# Side-chain requirements for a nanobody against TadA

A protein surface that mixes hydrocarbon, charge and exposed backbone poses a difficult chemical problem: a binder must cover the nonpolar patches without stranding the polar groups beside them. The site considered here, on the tRNA(Arg) A34 adenosine deaminase TadA from Burkholderiaceae, spreads such a mixture over helices, strands and loops. All structures and binding effects described here are computed predictions, not laboratory measurements.

Target sequence: MNIEKASTASTLSGTDLSLLRAAIDLAEESKKSGRHPFAAIVANERGEIIATAGNNSMPPEGDPTQHAELAAAAKAAKLLSPDELAKCTLYTSAEPCCMCSGAIYWCNIGRVVYALSEHRLLTLTGDHPENPTFSLPCREIFLRGQRHIEVVGPLLEEEAEQSHIGFWGEGA

Starting nanobody (VHH): EVQLVESGGGLVQTGDSLRLSCAASGSTSDIKMMAWFRQAPGKQRELVARVYGEGDLMYADFAKVRFTISRDTAKQTVYLQMSSLRPEDTAVYYCAVDTLRDLYWGQGTQVTVSS

Predicted complex (target, then binder):
Amino acid sequence: MNIEKASTASTLSGTDLSLLRAAIDLAEESKKSGRHPFAAIVANERGEIIATAGNNSMPPEGDPTQHAELAAAAKAAKLLSPDELAKCTLYTSAEPCCMCSGAIYWCNIGRVVYALSEHRLLTLTGDHPENPTFSLPCREIFLRGQRHIEVVGPLLEEEAEQSHIGFWGEGA
Amino acid sequence: EVQLVESGGGLVQTGDSLRLSCAASGSTSDIKMMAWFRQAPGKQRELVARVYGEGDLMYADFAKVRFTISRDTAKQTVYLQMSSLRPEDTAVYYCAVDTLRDLYWGQGTQVTVSS
């Protein structure tokens, strides 16, 4: 199975896969630092990284809104104009939830590439109280907006799920 | 948490060189990117140059020929070597550091280039 056959996007590049793997690697870093295993990267159209972020959703150091995608988008918005952001891609280790999708939209980011689908993430997290998944696809959210946002994913799900195995207590 | 201390700014003449330094301290093991931005009076802050990791460099178009960014990972310090300075380079220069946790800024160092 190749990407063109399984995906709604036909524009996936080798740079996209490299940056998505970098986000997956950063998610493992987030886990090793004692955070939830999520990370995101914003890169420009030349594939140059503008911002990175991991998860910081747990008190007292963080709060529930500090998801990796929201943080990466917010950082990029402090550094680039909306016209520049429209040409950026956000790469994320997991499908953005509805909150992060809203942040991506408001930051004017034009493209999202995600690894682990929210559906597959749910099979790993179950009913864990620190990650009560919303089960609302980011594509449905972006279709309600006033501009087009290209979405590519899921991709590399087997690689992306590795940081989650054993982290959530396996249905604890 | 990361603290940043910039140094090396000052008043110079057109054509002079300056070297800016920015030393990072605190929780520095997670630094992904170190960068220089500048802000002239009445203008938006703009990227000058950044280094991702240890050697992945990016320059703004105005900086490509005259400025050189480098990072000393052992000292967690980023430098900006500025050559052939012009009055339009007059600005406050800010060090920035991106980690997985947050984006940190220095307090800025003034560079003034007189004609």
């Amino acid at each position: 199975m190749n990407i063109e056959k399984a995906s709604t996007a036909s524009t996936l590049s080798g740079t996209d896969l490299s940056l998505l793997r970098a986000a997956i690697d950063l998610a493992e870093e987030s886990k090793k630092s004692g955070r939830h295993p999520f990370a995101a990267i914003v890169a420009n159209e030349r594939g140059e990284i503008i911002a990175t972020a991991g998860n910081n959703s747990m008190p007292p150091e963080g709060d529930p809104t500090q998801h990796a995608e929201l943080a990466a988008a917010a950082k990029a918005a402090k550094l680039l104009s909306p016209d520049e952001l429209a040409k950026c891609t956000l790469y994320t280790s997991a499908e953005p939830c509805c909150m992060c999708s809203g942040a991506i939209y408001w930051c004017n980011i034009g493209r999202v590439v995600y690894a682990l689908s929210e559906h597959r993430l749910l099979t790993l997290t179950g009913d864990h109280p620190e990650n009560p998944t919303f089960s609302l696809p980011c594509r449905e959210i972006f279709l309600r907006g006033q501009r087009h946002i290209e979405v590519v994913g899921p991709l590399l799900e087997e690689e992306a799920e590795q940081s989650h195995i054993g982290f959530w207590g396996e249905g604890a | 948490e990361v603290q940043l201390v910039e140094s090396g700014g000052g008043l110079v003449q057109t054509g002079d060189s300056l070297r800016l330094s920015c030393a990072a301290s605190g929780s520095t093991s997670d630094i992904k990117m170190m960068a220089w931005f500048r802000q002239a009076p009445g203008k938006q802050r703009e990227l000058v140059a950044r280094v991702y990791g240890e050697g992945d460099l990016m320059y703004a178009d105005f900086a490509k020929v005259r400025f050189t960014i480098s990072r000393d990972t052992a000292k967690q310090t980023v430098y900006l070597q500025m050559s052939s300075l012009r009055p339009e380079d007059t600005a406050v220069y800010y060090c920035a550091v991106d980690t997985l946790r947050d984006l940190y800024w220095g307090q800025g160092t003034q560079v003034t280039v007189s004609s």

Residues are numbered sequentially along each chain, without an antibody numbering scheme. Every change is made in the binder, and each mutant is compared with the parent sequence, meaning the best design so far.

1. M33F+T99I alters M33 in CDR1, which rests against target I50, and T99 in CDR3, whose backbone hydrogen-bonds to target K75. The pair is expected to weaken binding greatly. No reliable bound structure emerges, so crowding by the rigid phenyl ring is only one possible cause.

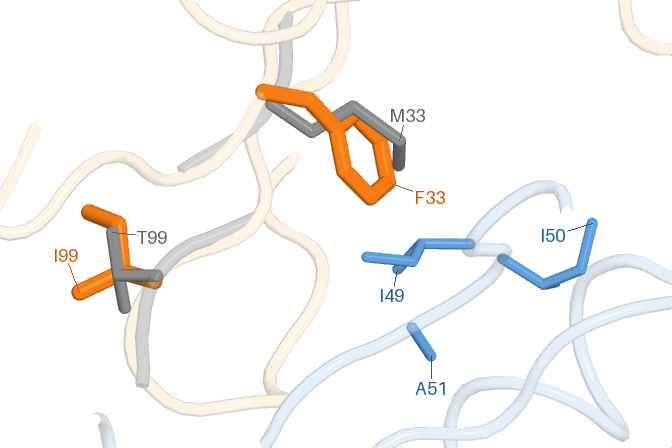
M33F+T99I laid onto the parent pose near target I49, I50 and A51, with old side chains gray, new ones orange and target residues blue. Only one of the repeated predictions is pictured each time, with dashes for its possible hydrogen bonds; the text goes by what most predictions agree on, which may be fewer bonds.

2. Y52V+R101Y replaces Y52 in CDR2, which contacts target I49, and R101 in CDR3, which lies against the like-charged target R35. If the binder takes on these changes, its predicted engagement is severely impaired. The mutant cannot be placed with confidence. Valine may fall short of the surface that tyrosine covers, outweighing any relief of repulsion.

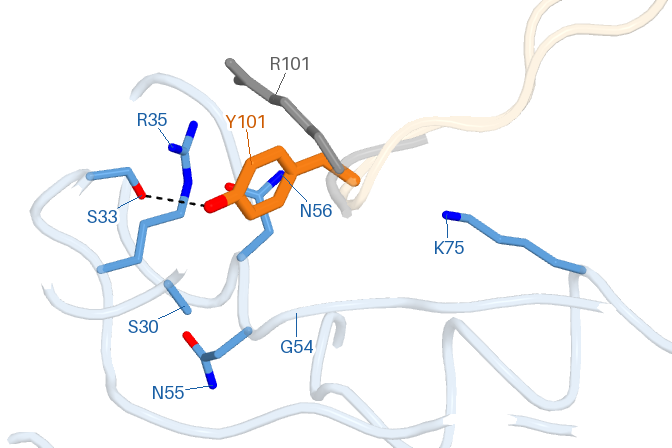
R101Y with target R35, N55 and N56.

3. D98N+L100P changes two CDR3 residues. D98 hydrogen-bonds to target T52 and forms a salt bridge with target K75, while L100 touches target L26, E29 and A53 and pairs its backbone with that of target G54. In terms of predicted binding, this is a large step backward. The geometry is uncertain, but proline lacks an amide hydrogen and restricts the chain, which could disrupt the backbone pairing.

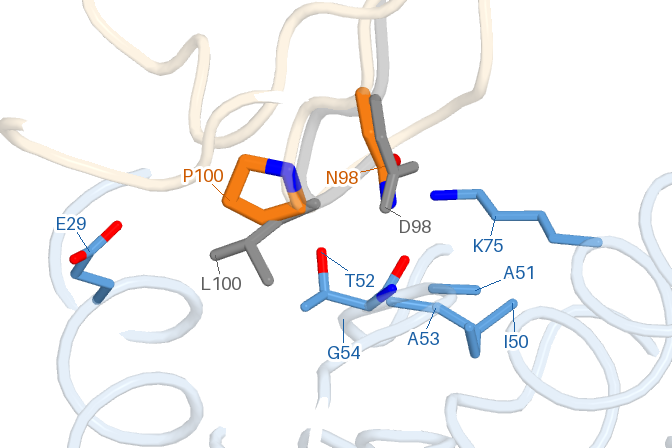
D98N+L100P laid onto the parent pose near target T52, G54 and K75.

4. R50A+L103S shortens R50 in CDR2, which hydrogen-bonds to the backbone of target I49, and L103 in CDR3, which leans on target K75 and L79. Owing to these changes, the modelled complex weakens sharply. No dependable pose results. Serine plausibly covers the nonpolar patch poorly, though its effect cannot be separated from that of R50A.

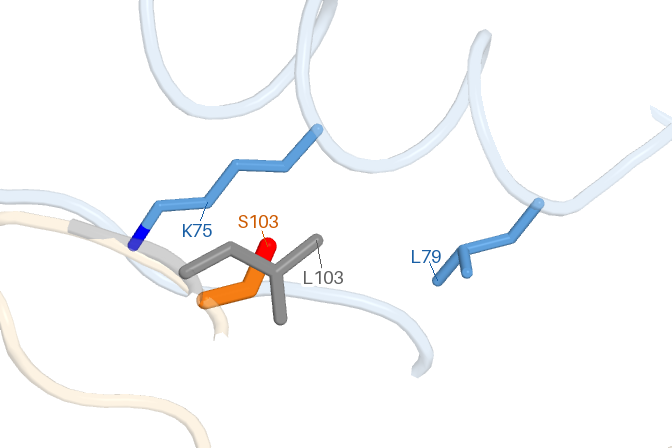
L103S with target K75 and L79.

5. K32V+R101N replaces K32 in CDR1, the salt-bridge partner of target E29, and R101, the neighbour of target R35. Introducing them greatly decreases predicted affinity. The new contacts cannot be assigned, but valine cannot pair with a carboxylate, and that loss may contribute.

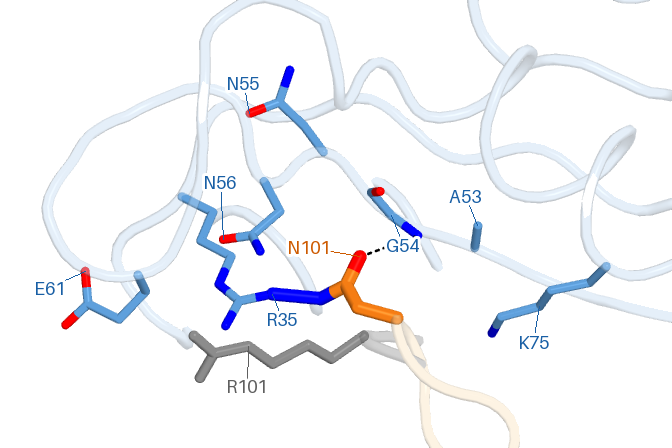
R101N with target R35, N55 and N56.

6. R50Y+D102W puts aromatic rings in place of R50, bonded to the backbone of target I49, and D102 in CDR3, which only grazes target K75. Put simply, the binder is predicted to stick less tightly, although the loss is smaller than in the preceding mutants. With no trustworthy pose, the cause remains open.

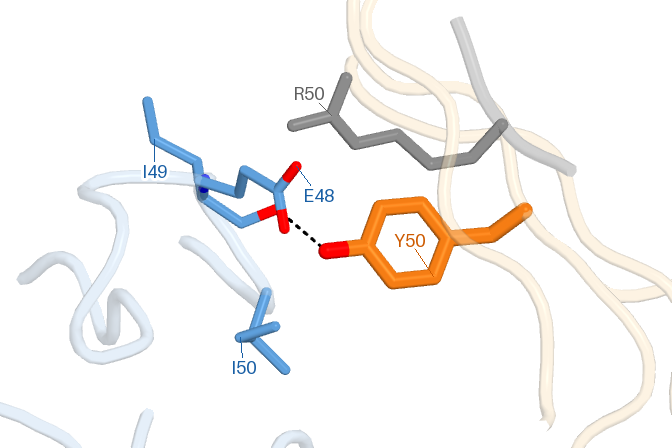
R50Y with target E48, I49 and I50.

7. R50I+T99L places aliphatic side chains at R50 and T99, which hydrogen-bond to target I49 and K75 respectively. The combination is expected to weaken binding greatly. It yields no convincing arrangement, and since T99 makes its contact through backbone, the part played by the leucine is unclear.

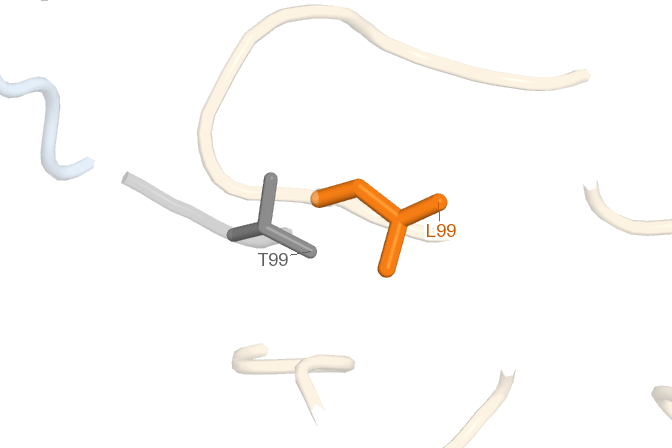
T99L, with no target residue close enough to be drawn.

8. D98E+L100V lengthens the acid that engages target T52 and K75 and shortens the leucine lying on target L26, E29 and A53. With these changes, predicted engagement is severely impaired, and the starting design remains the parent sequence. The bound geometry is unresolved. Both changes preserve chemical class, which suggests that length and branching matter in this part of CDR3.

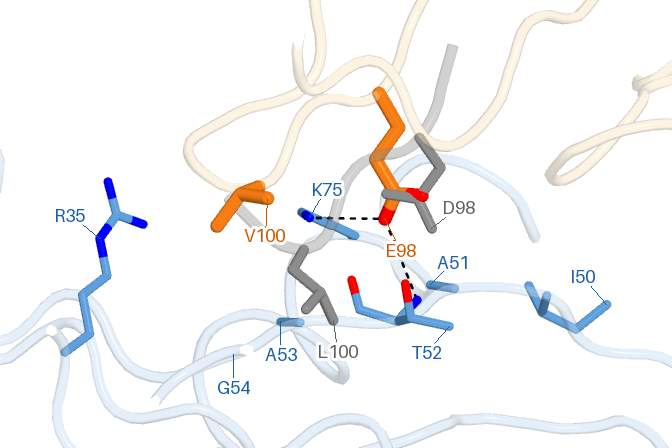
D98E+L100V with target T52, A53, G54 and K75.

9. R101Q+L103M replaces the arginine beside target R35 and the leucine on target K75 and L79. In terms of predicted binding, this is an improvement, and the mutant becomes the parent sequence. Q101 stays against target R35 and now hydrogen-bonds to it, while M103 keeps contact with target L79. Exchanging repulsion for a hydrogen bond is a plausible benefit, although neither change is isolated. Tyrosine and asparagine also remove the charge in mutants 2 and 5, so either glutamine fits better or their partner changes mask a gain.

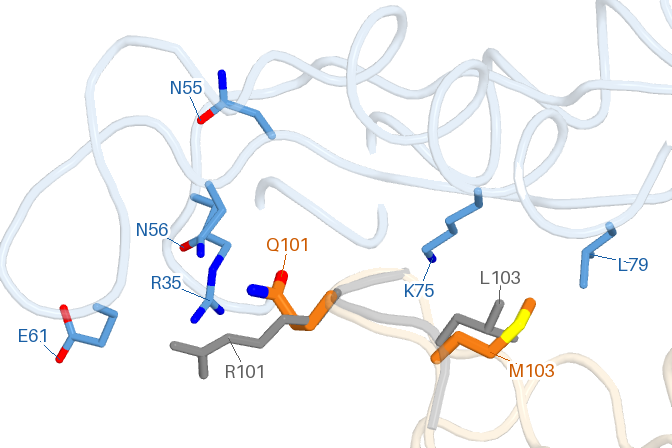
R101Q+L103M with target R35, N56, K75 and L79.

10. R50I+L57D alters two CDR2 residues: R50, bonded to the backbone of target I49, and L57, in marginal contact with target E48. Owing to this pair, the modelled complex weakens sharply. The new isoleucine finds no stable partner, D57 only brushes target E48, and binder Q101 no longer packs against target R35. Binder Y52 gains a hydrogen bond to the backbone of target I49, and binder L100 reaches target S30, evidently without compensating. Placing an acid near another acid may be part of the cost.

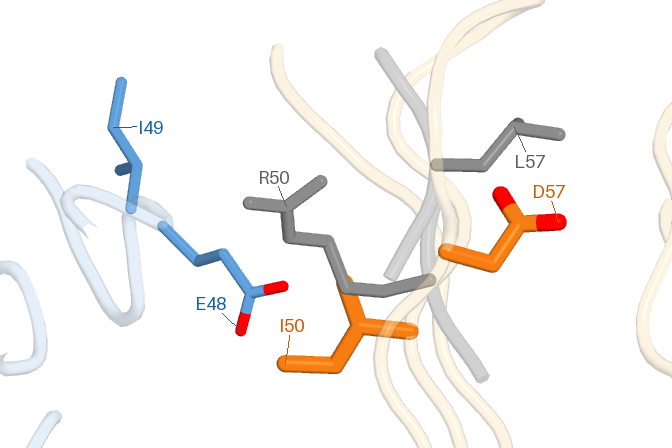
R50I+L57D with target E48 and I49.

11. M33I+D98Q changes the methionine on target I50 and the aspartate that bonds to target T52 and K75. Introducing them increases predicted affinity, and both are carried forward. I33 and Q98 each contact target A51, and Q98 hydrogen-bonds to the backbone of target I50 and T52. Binder M103 gains contact with target K78, while the salt bridge to target K75 and the hydrogen bond from Q101 to target R35 are lost. Glutamine may suit this strand because its amide both donates and accepts hydrogen bonds, with more reach than asparagine, but I33 may share the credit.

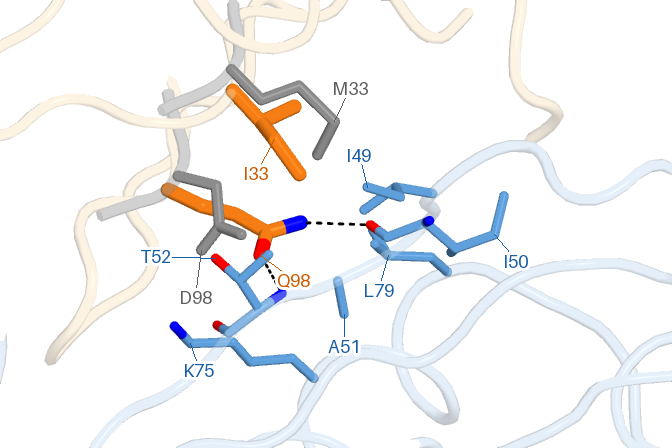
M33I+D98Q with target I50, A51, T52 and K75.

12. Y52L+M103G replaces the tyrosine on target I49 and the methionine spanning target K75, K78 and L79. Put simply, this binder is predicted to stick far less tightly. No credible pose is obtained. Glycine leaves no side chain to cover the helix, and leucine may be a poor substitute for the broad tyrosine ring.

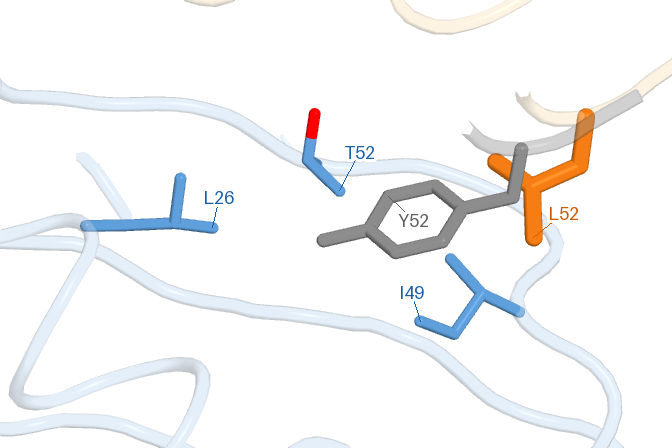
Y52L with target L26, I49 and T52.

13. Y52I+L100Y alters the same tyrosine on target I49, along with L100, which in this parent sequence contacts target L26, A53 and G54. The changes are expected to weaken binding greatly. Their contacts are undetermined, but a ring lost at binder position 52 and excess bulk at 100 are both reasonable explanations.

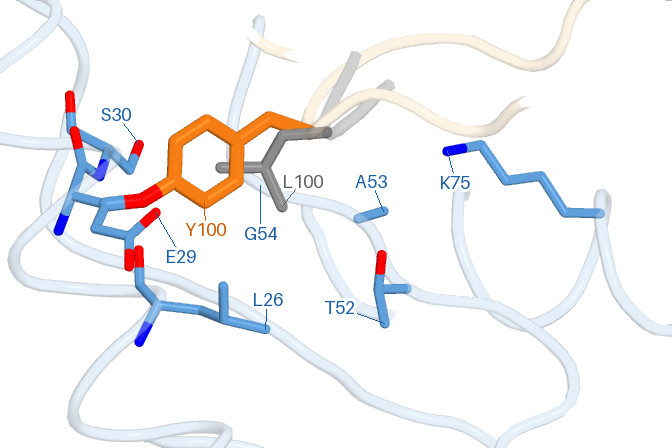
L100Y with target L26, E29, A53 and G54.

14. M58R+M103Y replaces M58 in CDR2, which lies across target E48 and I50, and M103, on target K75, K78 and L79. If the binder takes on both, its predicted engagement is severely impaired. Arginine could in principle pair with target E48, but no reliable structure supports this. Both sites may prefer a flexible nonpolar chain.

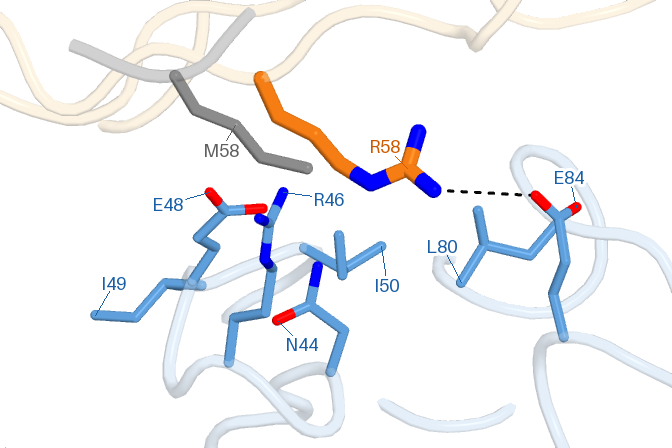
M58R with target R46, E48 and I50.

15. L100F+M103Y makes aromatic both the leucine on target L26, A53 and G54 and the methionine on target K75, K78 and L79. For predicted binding, this is a large step backward from the parent sequence. F100 adds contacts with target E29 and S30, and its backbone bonds to target K75 instead of G54. Y103 lacks the contact with target K78. Elsewhere, binder I33 leaves target A51 and binder Q98 loses its bond to the backbone of target T52. The rings may shift the binder out of register with the strand, a cost that broader local contact would not repay.

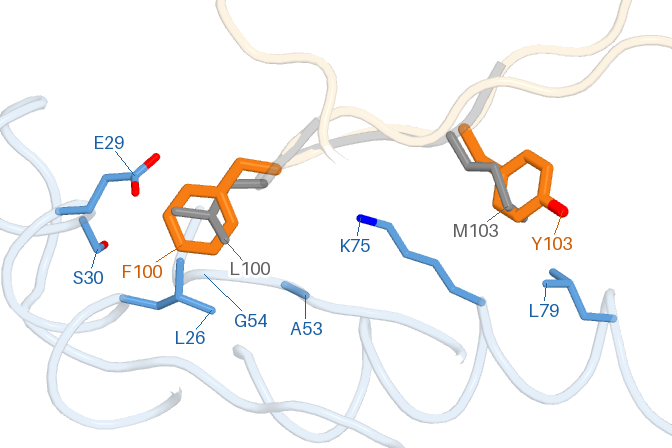
L100F+M103Y with target L26, G54, K75 and L79.

16. Q98W+Q101Y replaces Q98, bonded to the backbone of target I50 and T52, and Q101, which rests on target R35 and N56. Owing to these changes, the modelled complex weakens sharply. No well-defined pose remains. Tryptophan cannot reproduce an amide's paired donor and acceptor, and either ring may be too large.

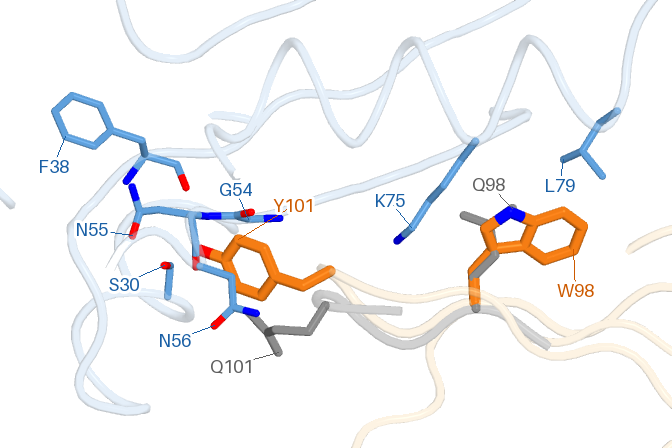
Q98W+Q101Y laid onto the parent pose near target G54, N56 and K75.

17. R50S+L100M changes the arginine bonded to the backbone of target I49 and the leucine on target L26, A53 and G54. Introducing them increases predicted affinity, and the mutant becomes the parent sequence. S50 scarcely reaches target I49, while M100 retains contact with target L26 and A53 and the backbone pairing with target G54. Binder Y52 gains contact with target T52, and binder K64 comes near the like-charged target R46. The arginine's hydrogen bond is thus dispensable in this setting. Serine may give Y52 room and unbranched methionine may settle more easily, but the contacts do not establish which matters.

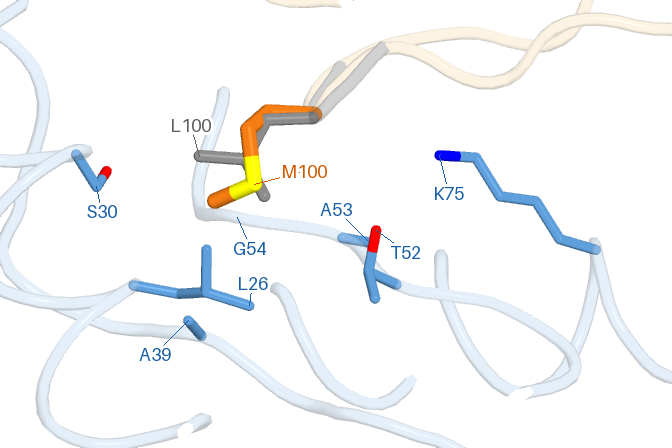
L100M with target L26, A53 and G54.

The best design overall is mutant 17, which carries M33I+R50S+D98Q+L100M+R101Q+L103M and is predicted to bind far better than the starting nanobody.

Final sequence: EVQLVESGGGLVQTGDSLRLSCAASGSTSDIKIMAWFRQAPGKQRELVASVYGEGDLMYADFAKVRFTISRDTAKQTVYLQMSSLRPEDTAVYYCAVQTMQDMYWGQGTQVTVSS

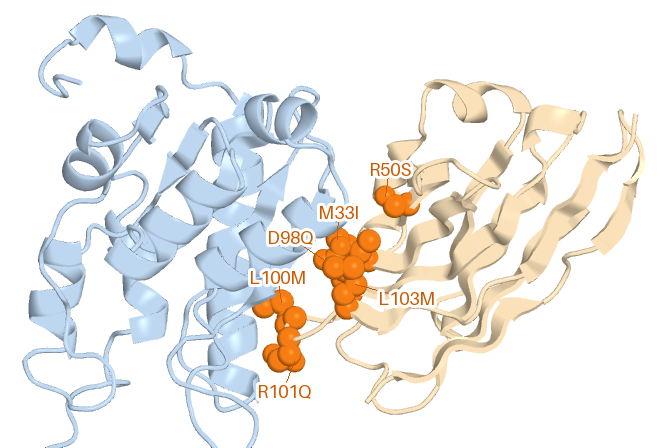
The whole final complex, with the target pale blue, the binder pale orange and side chains that differ from the start as orange spheres.

The predictions favor a binder whose CDR3 satisfies the target's backbone from I50 to G54, with flexible nonpolar side chains on either side. Glutamine at binder position 98 bonds to that strand, and methionine at 100 pairs with it through backbone while covering target L26 and A53. Neutral glutamine at 101 sits beside target R35, and methionine at 103 covers target K75, K78 and L79.

Around this core, the favored binder keeps K32 for the salt bridge to target E29, I33 against target A51, Y52 against target I49 and T52, and M58 across target E48 and I50, with a small serine accepted at position 50. Its framework also contributes, with F37 and W105 on target L79 and R45 bonded to the backbone of target K78, although these positions are never varied.

The predictions disfavor mutants with aromatic rings at binder positions 98, 100, 101 or 103, proline or valine at 100, very small residues at 103, or aliphatic replacements for Y52. Because every mutant combines two changes, these preferences are inferences from combinations rather than established effects of single residues.